# Tuning a minibinder against DgoR

The target is the D-galactonate repressor DgoR from Enterobacteriaceae.

Target sequence: MTLNKTDRIVISLGKQIVSGKYVPGSALPAEAELCEEFETSRNIIREVFRSLMAKRLIEMKRYRGAFVAPRNQWNYLDTEVLQWVLENDYDRVLSAR

Starting binder sequence: SKELIQKYLNRFKELARQLYEAVARSGSDEEREQALKNYLRKLEELLKEFREAAAKEAAEAAQ

The two are predicted to dock like this:
């Protein structure tokens, strides 16, 4: 089973959010920048945002774009979110010694 | 290891199943809220357990 482009971008951005590249409260890059980075259409990026919102990893702010949600709002019942959180925690344990 | 992560993913899924069952049995908003609080407490406990298991696995691999 092959992942579609939307799914691949959701995984990439989701992992970046969970790992803290984009910290809670910070803005994601604008849609135009994400279209350029992922070489995709605005429709795909909007699908990605809808998926990240369903995972409660981002919030849309009127006129300001997408922002990373506080960690206590993340949807830990979503198995992808949970998997990314566990993977990140494991990596951090290895780094901390 | 991927095995450790998968083991704990399965345990987290079981915890979620328990939450869904508790919510289904609830007759009030207060009971649903208590079920959520219990789930969040157990979630934090399980995360702590996972981190300890990961640390032990890493220490064993270093020997």
């Amino acid at each position: 089973m092959t992942l579609n482009k939307t799914d691949r971008i959701v995984i990439s951005l989701g992992k970046q959010i969970v790992s803290g590249k984009y910290v809670p409260g910070s803005a994601l890059p604008a849609e135009a920048e994400l279209c350029e980075e992922f070489e995709t259409s605005r429709n795909i990026i909007r699908e990605v945002f809808r998926s990240l919102m369903a995972k409660r990893l981002i919030e849309m702010k009127r006129y300001r774009g997408a922002f990373v949600a506080p960690r206590n709002q993340w949807n830990y019942l979503d198995t992808e979110v949970l998997q990314w959180v566990l993977e990140n925690d494991y990596d951090r344990v290895l780094s901390a010694r | 290891s991927k095995e450790l992560i998968q083991k704990y993913l399965n345990r987290f899924k079981e915890l979620a199943r328990q939450l869904y069952e508790a919510v289904a049995r609830s007759g009030s908003d207060e009971e649903r809220e208590q079920a959520l609080k219990n789930y969040l407490r157990k979630l934090e406990e399980l995360l702590k357990e996972f981190r300890e298991a990961a640390a032990k696995e890493a220490a064993e691999a270093a020997q």

Every structure and binding outcome described here is predicted by computer rather than measured.

## 1. Arginine 51 to asparagine

The binder's Arg51, in helix 2, lies against the target's Asp89 and Val93 and forms a salt bridge with Asp89. What happens when it becomes asparagine?

Prediction: Computed binding stays about the same, and the starting design is kept. Asn51 gives up Val93 but still touches Asp89 and hydrogen bonds to it, which may compensate for the lost salt bridge.

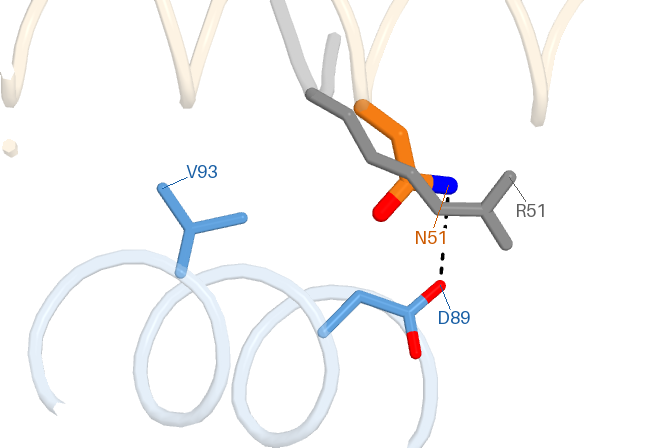
Arginine 51 to asparagine, with the old side chain in gray, the new one in orange and the target's Asp89 and Val93 in blue. Each close-up shows one of several predicted models, with close polar atoms joined by dashes; the description keeps to bonds found in a majority of the models.

## 2. Isoleucine 5 to valine

In helix 1, the binder's Ile5 rests against the target's Glu87 and Tyr90. How does valine, one carbon smaller, fare here?

Prediction: This variant scores below the starting design. The model cannot place it on the target with confidence, so its contacts are unknown. Isoleucine's extra carbon may be needed to reach the target's Tyr90 ring.

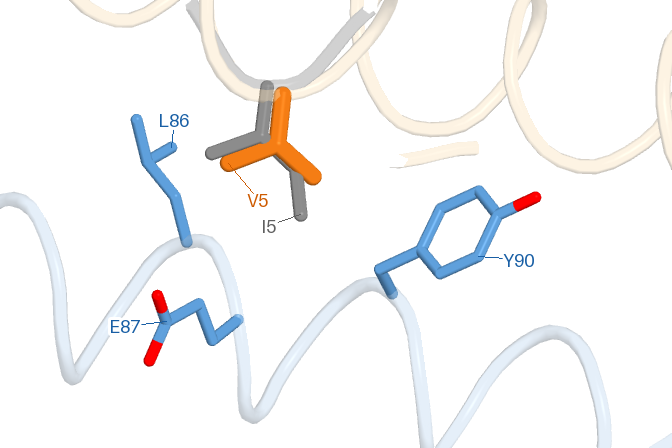
Isoleucine 5 to valine, beside the target's Leu86, Glu87 and Tyr90.

## 3. Isoleucine 5 to methionine and alanine 54 to leucine

The binder's Ile5 touches the target's Glu87 and Tyr90, while its Ala54, in helix 2, meets the target's Tyr90 and Val93. What do methionine and leucine do together?

Prediction: Computed binding goes far down from the start, and no reliable pose emerges. The longer side chains may crowd the target's Tyr90, but this variant cannot separate their effects.

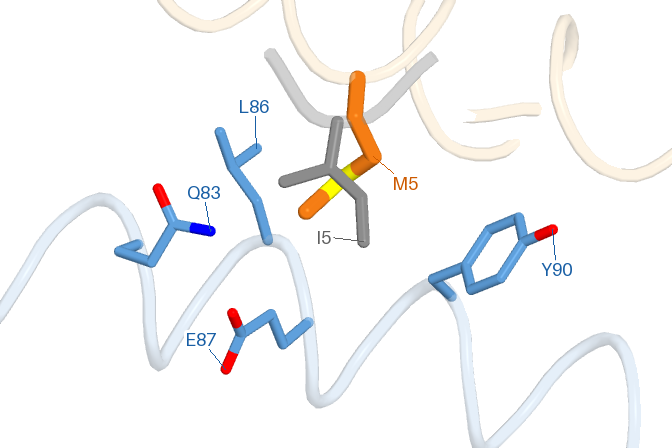
Isoleucine 5 to methionine, near the target's Gln83, Leu86, Glu87 and Tyr90.

## 4. Leucine 9 to alanine

Leu9, in the binder's first helix, nestles against the target's Leu82 and Leu86. What follows from trimming it to alanine?

Prediction: By the model, the variant is less likely to bind than the starting design. Its placement is uncertain, but a methyl group probably leaves the target's hydrophobic leucines poorly covered.

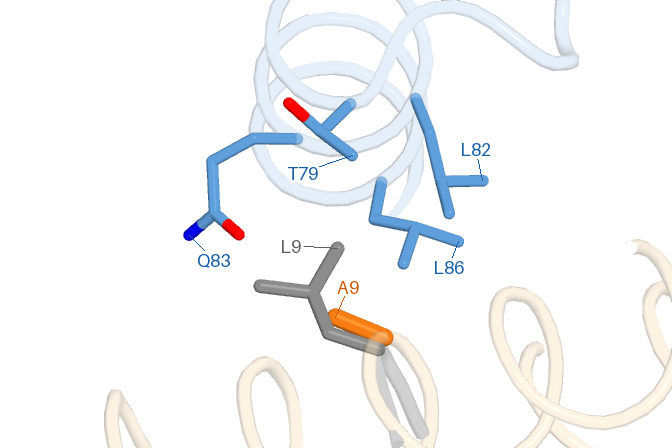
Leucine 9 to alanine, with the target's Thr79, Leu82, Gln83 and Leu86.

## 5. Phenylalanine 50 to leucine

The binder's Phe50, in helix 2, contacts the target's Leu86, Asp89 and Tyr90. How does leucine compare with the aromatic ring?

Prediction: The modelled interaction gets weaker, so the starting design remains the best design so far. There is no dependable pose to inspect. Leucine is also hydrophobic, which suggests that the ring's size or flat shape matters.

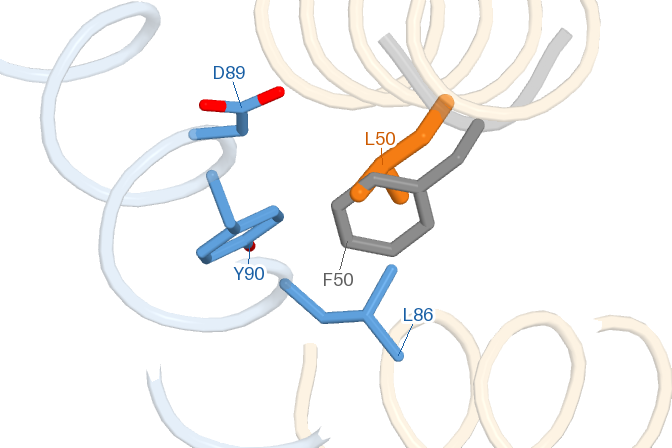
Phenylalanine 50 to leucine, beside the target's Leu86, Asp89 and Tyr90.

## 6. Alanine 16 to isoleucine

Ala16, in the binder's first helix, only grazes the target's Leu77. What is the effect of a larger, branched isoleucine?

Prediction: Computed binding goes up sharply, and this becomes the best design so far. Ile16 packs against the target's Leu77. Elsewhere, the binder's Tyr8 now meets the target's Leu86, and its Tyr39 hydrogen bonds to the backbone of the target's Tyr76. Filling a hydrophobic gap beside this target loop seems to help seat both binder helices.

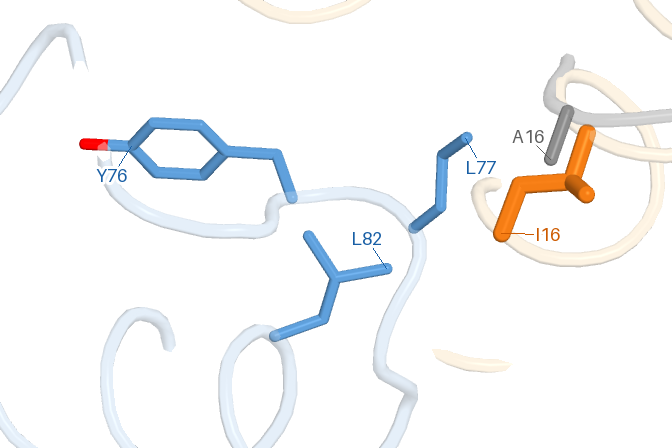
Alanine 16 to isoleucine, with the target's Tyr76, Leu77 and Leu82.

## 7. Tyrosine 39 to glutamate

With Ile16 carried forward, the binder's Tyr39, in helix 2, hydrogen bonds to the target's Tyr76 backbone and leans on its Leu77. What happens with glutamate?

Prediction: The variant scores far below the best design so far. Glu39 holds no lasting contact with the target. The binder's Leu4 gains the target's Tyr90, but its Ile5 and Tyr8 lose the target's Leu86, and its Leu43 loses the target's Tyr76. A shorter, charged side chain probably suits this hydrophobic loop poorly.

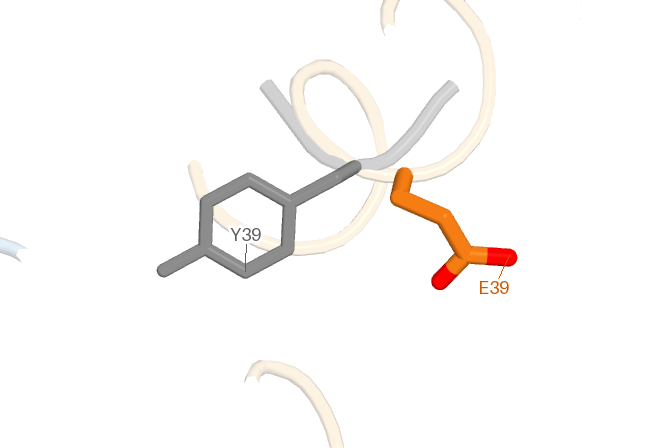
Tyrosine 39 to glutamate, with the old binder laid onto the new pose and no target residue near enough to draw.

## 8. Leucine 47 to valine

The binder's Leu47, in helix 2, sits against the target's Val85. How does the design respond to valine here?

Prediction: The modelled interaction gets much weaker. Val47 makes no stable target contact, the binder's Ile5 and Tyr8 leave the target's Leu86, and the binder's Tyr39 loses its hydrogen bond. Valine appears too short to reach across, and the gap may unsettle the surrounding interface.

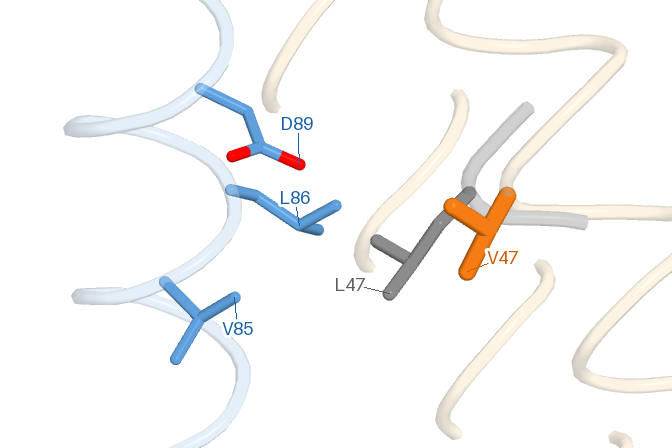
Leucine 47 to valine, near the target's Val85, Leu86 and Asp89.

## 9. Tyrosine 39 to leucine

The binder's Tyr39 touches the target's Leu77 and hydrogen bonds to its Tyr76 backbone. What does a nonpolar leucine do in that place?

Prediction: This variant is far less likely to bind, by the model. Leu39 finds no steady partner on the target. The binder's Leu4 picks up the target's Tyr90, but its Ile5 and Tyr8 lose the target's Leu86, and its Leu19 loses the target's Leu77. Hydrophobicity alone seems insufficient without tyrosine's reach, ring or hydroxyl.

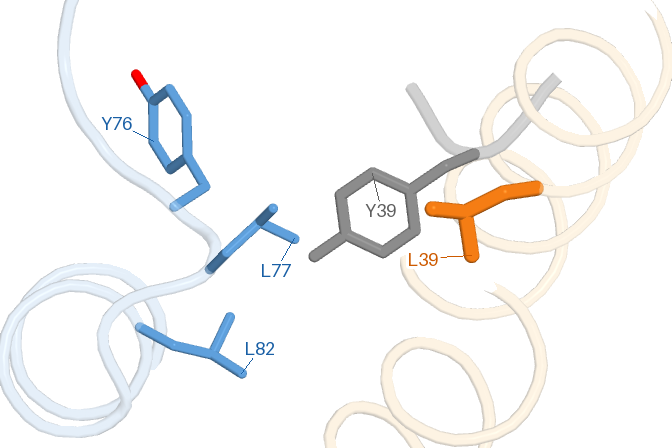
Tyrosine 39 to leucine, with the target's Tyr76, Leu77 and Leu82.

## 10. Alanine 54 to isoleucine

The methyl group of the binder's Ala54 meets the target's Tyr90 and Val93. What comes of enlarging it to isoleucine?

Prediction: Computed binding goes down steeply. Ile54 keeps those partners and adds the target's Leu94. However, the binder's Glu57 loses its hydrogen bond to the target's Tyr90, and the binder's Tyr8 comes off the target's Leu86. The added bulk may wedge the surfaces apart, costing more than the new contact returns.

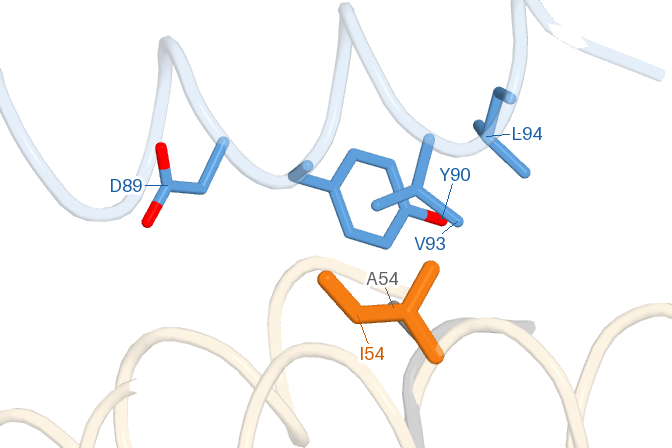
Alanine 54 to isoleucine, beside the target's Asp89, Tyr90, Val93 and Leu94.

## 11. Leucine 9 to phenylalanine and tyrosine 39 to methionine

In the best design so far, the binder's Leu9 contacts the target's Leu82, Gln83 and Leu86, while its Tyr39 engages the target's Leu77 and Tyr76 backbone. How do phenylalanine and methionine fare together?

Prediction: The pair scores far below that design and yields no trustworthy pose. Methionine cannot supply tyrosine's hydrogen bond, and phenylalanine may crowd the target helix. Either change, or both, could be responsible.

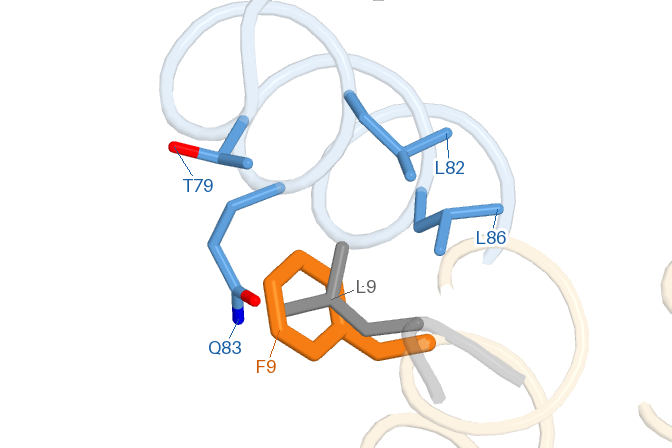
Leucine 9 to phenylalanine, near the target's Thr79, Leu82, Gln83 and Leu86.

## 12. Phenylalanine 50 to glutamate and arginine 51 to tyrosine

The binder's Phe50 lies against the target's Leu86, Asp89 and Tyr90, and its Arg51 forms a salt bridge with that same aspartate. What happens when they become glutamate and tyrosine?

Prediction: By the model, binding is much less likely, and the binder's placement is unresolved. Together the changes remove a ring and a positive charge while adding an acid near the target's Asp89. Lost packing and repulsion are plausible causes, though neither change is isolated.

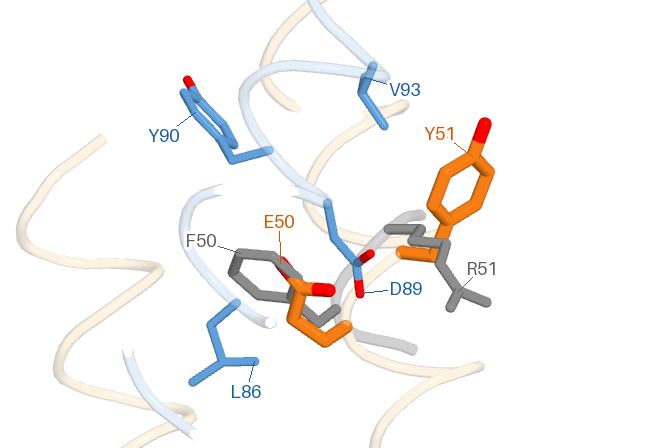
Phenylalanine 50 to glutamate and arginine 51 to tyrosine, with the target's Leu86, Asp89, Tyr90 and Val93.

## 13. Leucine 4 to tyrosine

Near the start of helix 1, the binder's Leu4 now just brushes the target's Tyr90. What does a tyrosine bring to this position?

Prediction: The modelled interaction gets far weaker. With no reliable pose, the contacts offer no explanation. Ile16 is still the only change carried forward.

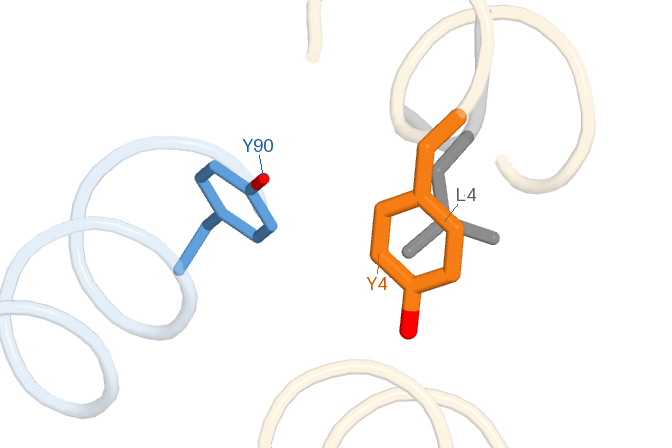
Leucine 4 to tyrosine, beside the target's Tyr90.

## 14. Leucine 19 to tyrosine and lysine 56 to arginine

The binder's Leu19, in helix 1, touches the target's Leu77, whereas its Lys56, in helix 2, has no consistent target contact. What results from tyrosine and arginine at these positions?

Prediction: The variant scores above the best design so far, and both changes are kept. Tyr19 still meets the target's Leu77, and Arg56 has no steady target partner. The binder's Tyr39 gains packing against the target's Tyr76, and its Leu43 reaches the target's Leu82. The new ring may settle the binder around the loop, but neither change can be credited alone.

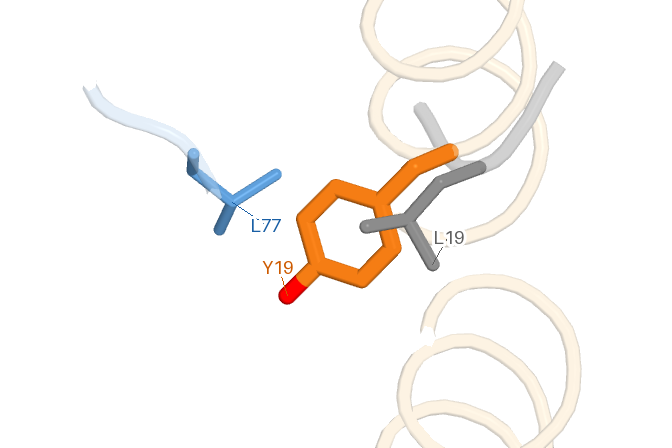
Leucine 19 to tyrosine, next to the target's Leu77.

## 15. Tyrosine 19 to tryptophan

The binder's new Tyr19 rests on the target's Leu77. How does tryptophan's larger ring system compare?

Prediction: Computed binding goes down, so Tyr19 stays. Trp19 touches the same target leucine, and the contacts do not explain the difference. Extra bulk or the missing hydroxyl might matter.

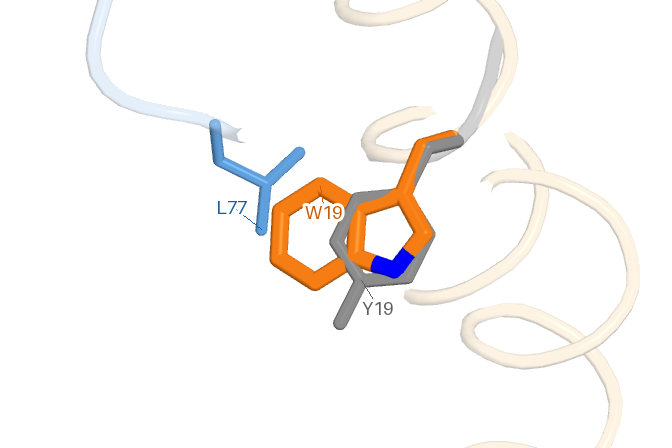
Tyrosine 19 to tryptophan, with the target's Leu77.

## 16. Phenylalanine 12 to alanine

Phe12, in the binder's first helix, presses against the target's Leu82 and Leu86. What happens when alanine replaces it?

Prediction: The modelled interaction gets stronger, and Ala12 is carried forward. It only skims the target's Leu82, and the binder's Ile5 loses the target's Leu86. Yet the binder's Ile16, Leu40 and Leu47 gain contacts with the target's Leu82, Tyr76 and Leu86, respectively. The ring may have acted as a spacer that kept other side chains from closing in.

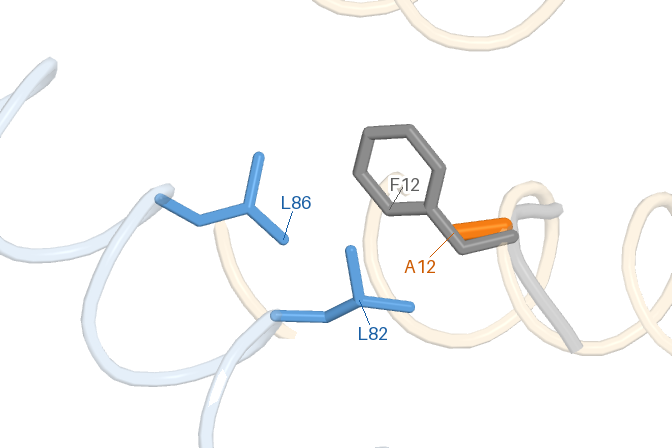
Phenylalanine 12 to alanine, beside the target's Leu82 and Leu86.

## 17. Tyrosine 20 to histidine

The binder's Tyr20, in helix 1, makes only glancing contact with the target's Leu77. What is the effect of histidine?

Prediction: This variant scores about level with the best design so far and is not adopted. His20 has no persistent target contact, suggesting that this peripheral position contributes little.

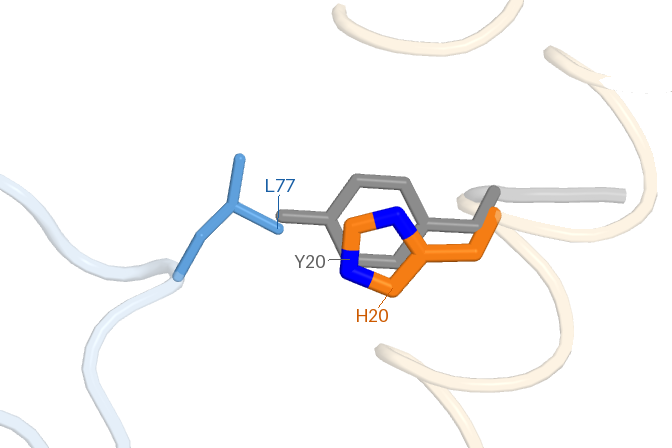
Tyrosine 20 to histidine, near the target's Leu77.

## 18. Phenylalanine 50 to aspartate

The ring of the binder's Phe50 spans the target's Leu86, Asp89 and Tyr90. How does a small, acidic aspartate fare there?

Prediction: The variant is less likely to bind, by the model. Asp50 still touches the target's Leu86 but loses its Tyr90 and brings a negative charge close to its Asp89. The binder's Leu4 gains the target's Tyr90, while the binder's Leu40 loses the target's Tyr76. Repulsion and reduced packing probably both contribute.

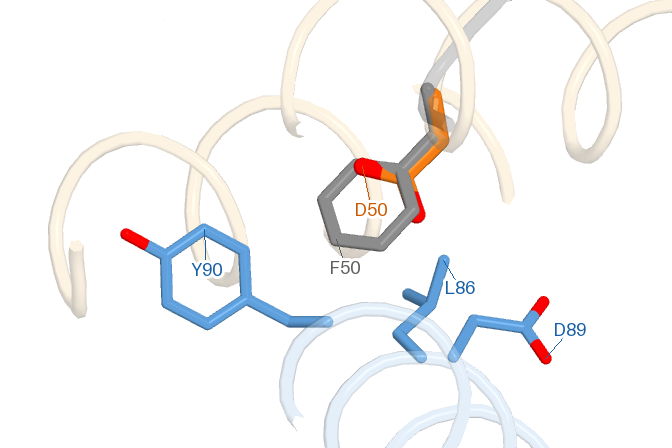
Phenylalanine 50 to aspartate, with the target's Leu86, Asp89 and Tyr90.

## 19. Tyrosine 39 to phenylalanine and leucine 47 to valine

The binder's Tyr39 lies against the target's Tyr76 and Leu77 and hydrogen bonds to the Tyr76 backbone. The binder's Leu47 meets the target's Val85 and Leu86. What do phenylalanine and valine do together?

Prediction: Computed binding goes down, and neither change is kept. Phe39 preserves the ring contacts but lacks the hydrogen bond. Val47 scarcely reaches the target's Leu86 and Asp89, and the binder's Tyr8 loses the target's Leu86. Valine alone is unfavorable in variant 8, so the drop cannot be pinned on the missing hydroxyl.

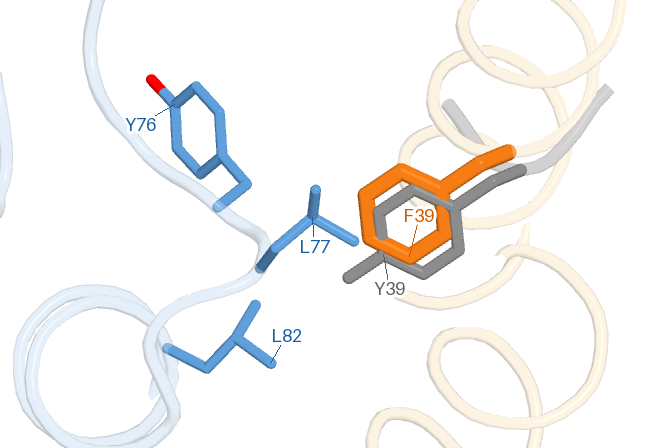
Tyrosine 39 to phenylalanine, beside the target's Tyr76, Leu77 and Leu82.

## The best design overall

Variant 16 is the best overall and scores far above the start. It carries alanine 16 to isoleucine, leucine 19 to tyrosine, lysine 56 to arginine and phenylalanine 12 to alanine, and its interface is predicted with confidence.

Final binder sequence: SKELIQKYLNRAKELIRQYYEAVARSGSDEEREQALKNYLRKLEELLKEFREAAAREAAEAAQ

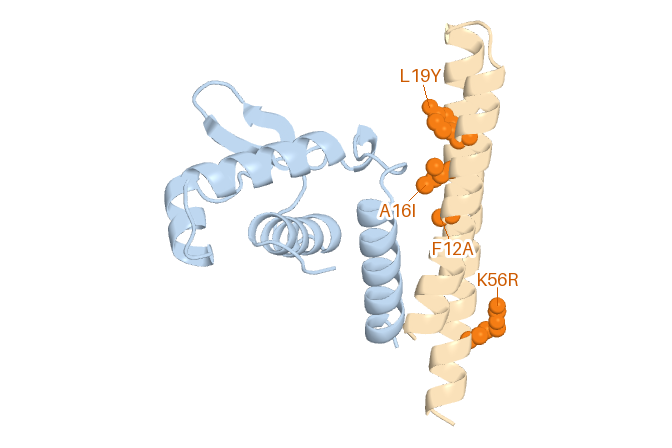
The whole final complex, with the target in pale blue, the binder in pale orange and the side chains that differ from the start as orange spheres.

## What DgoR wants from a binder

Around the target's Tyr76 and Leu77, the predictions favor hydrophobic and aromatic cover from the binder's Ile16, Tyr19, Tyr39, Leu40 and Leu43. Tyr39 supplies both a ring and a hydrogen bond to the target backbone, and glutamate or leucine serves much less well. At binder position 19, tyrosine is preferred to tryptophan.

Along the target's Leu82, Val85 and Leu86, they favor leucines at binder positions 9 and 47, supported by the binder's Tyr8. A small alanine at position 12 appears to let other side chains pack.

Near the target's Asp89, Tyr90 and Val93, they favor the binder's branched Ile5, aromatic Phe50 and small Ala54, with its Glu57 providing a hydrogen bond. Arginine or asparagine at binder position 51 can partner the target's Asp89.

The predictions argue against shortening binder residues 5, 9 or 47, enlarging residue 54, placing tyrosine at position 4, or putting an acid at position 39 or 50.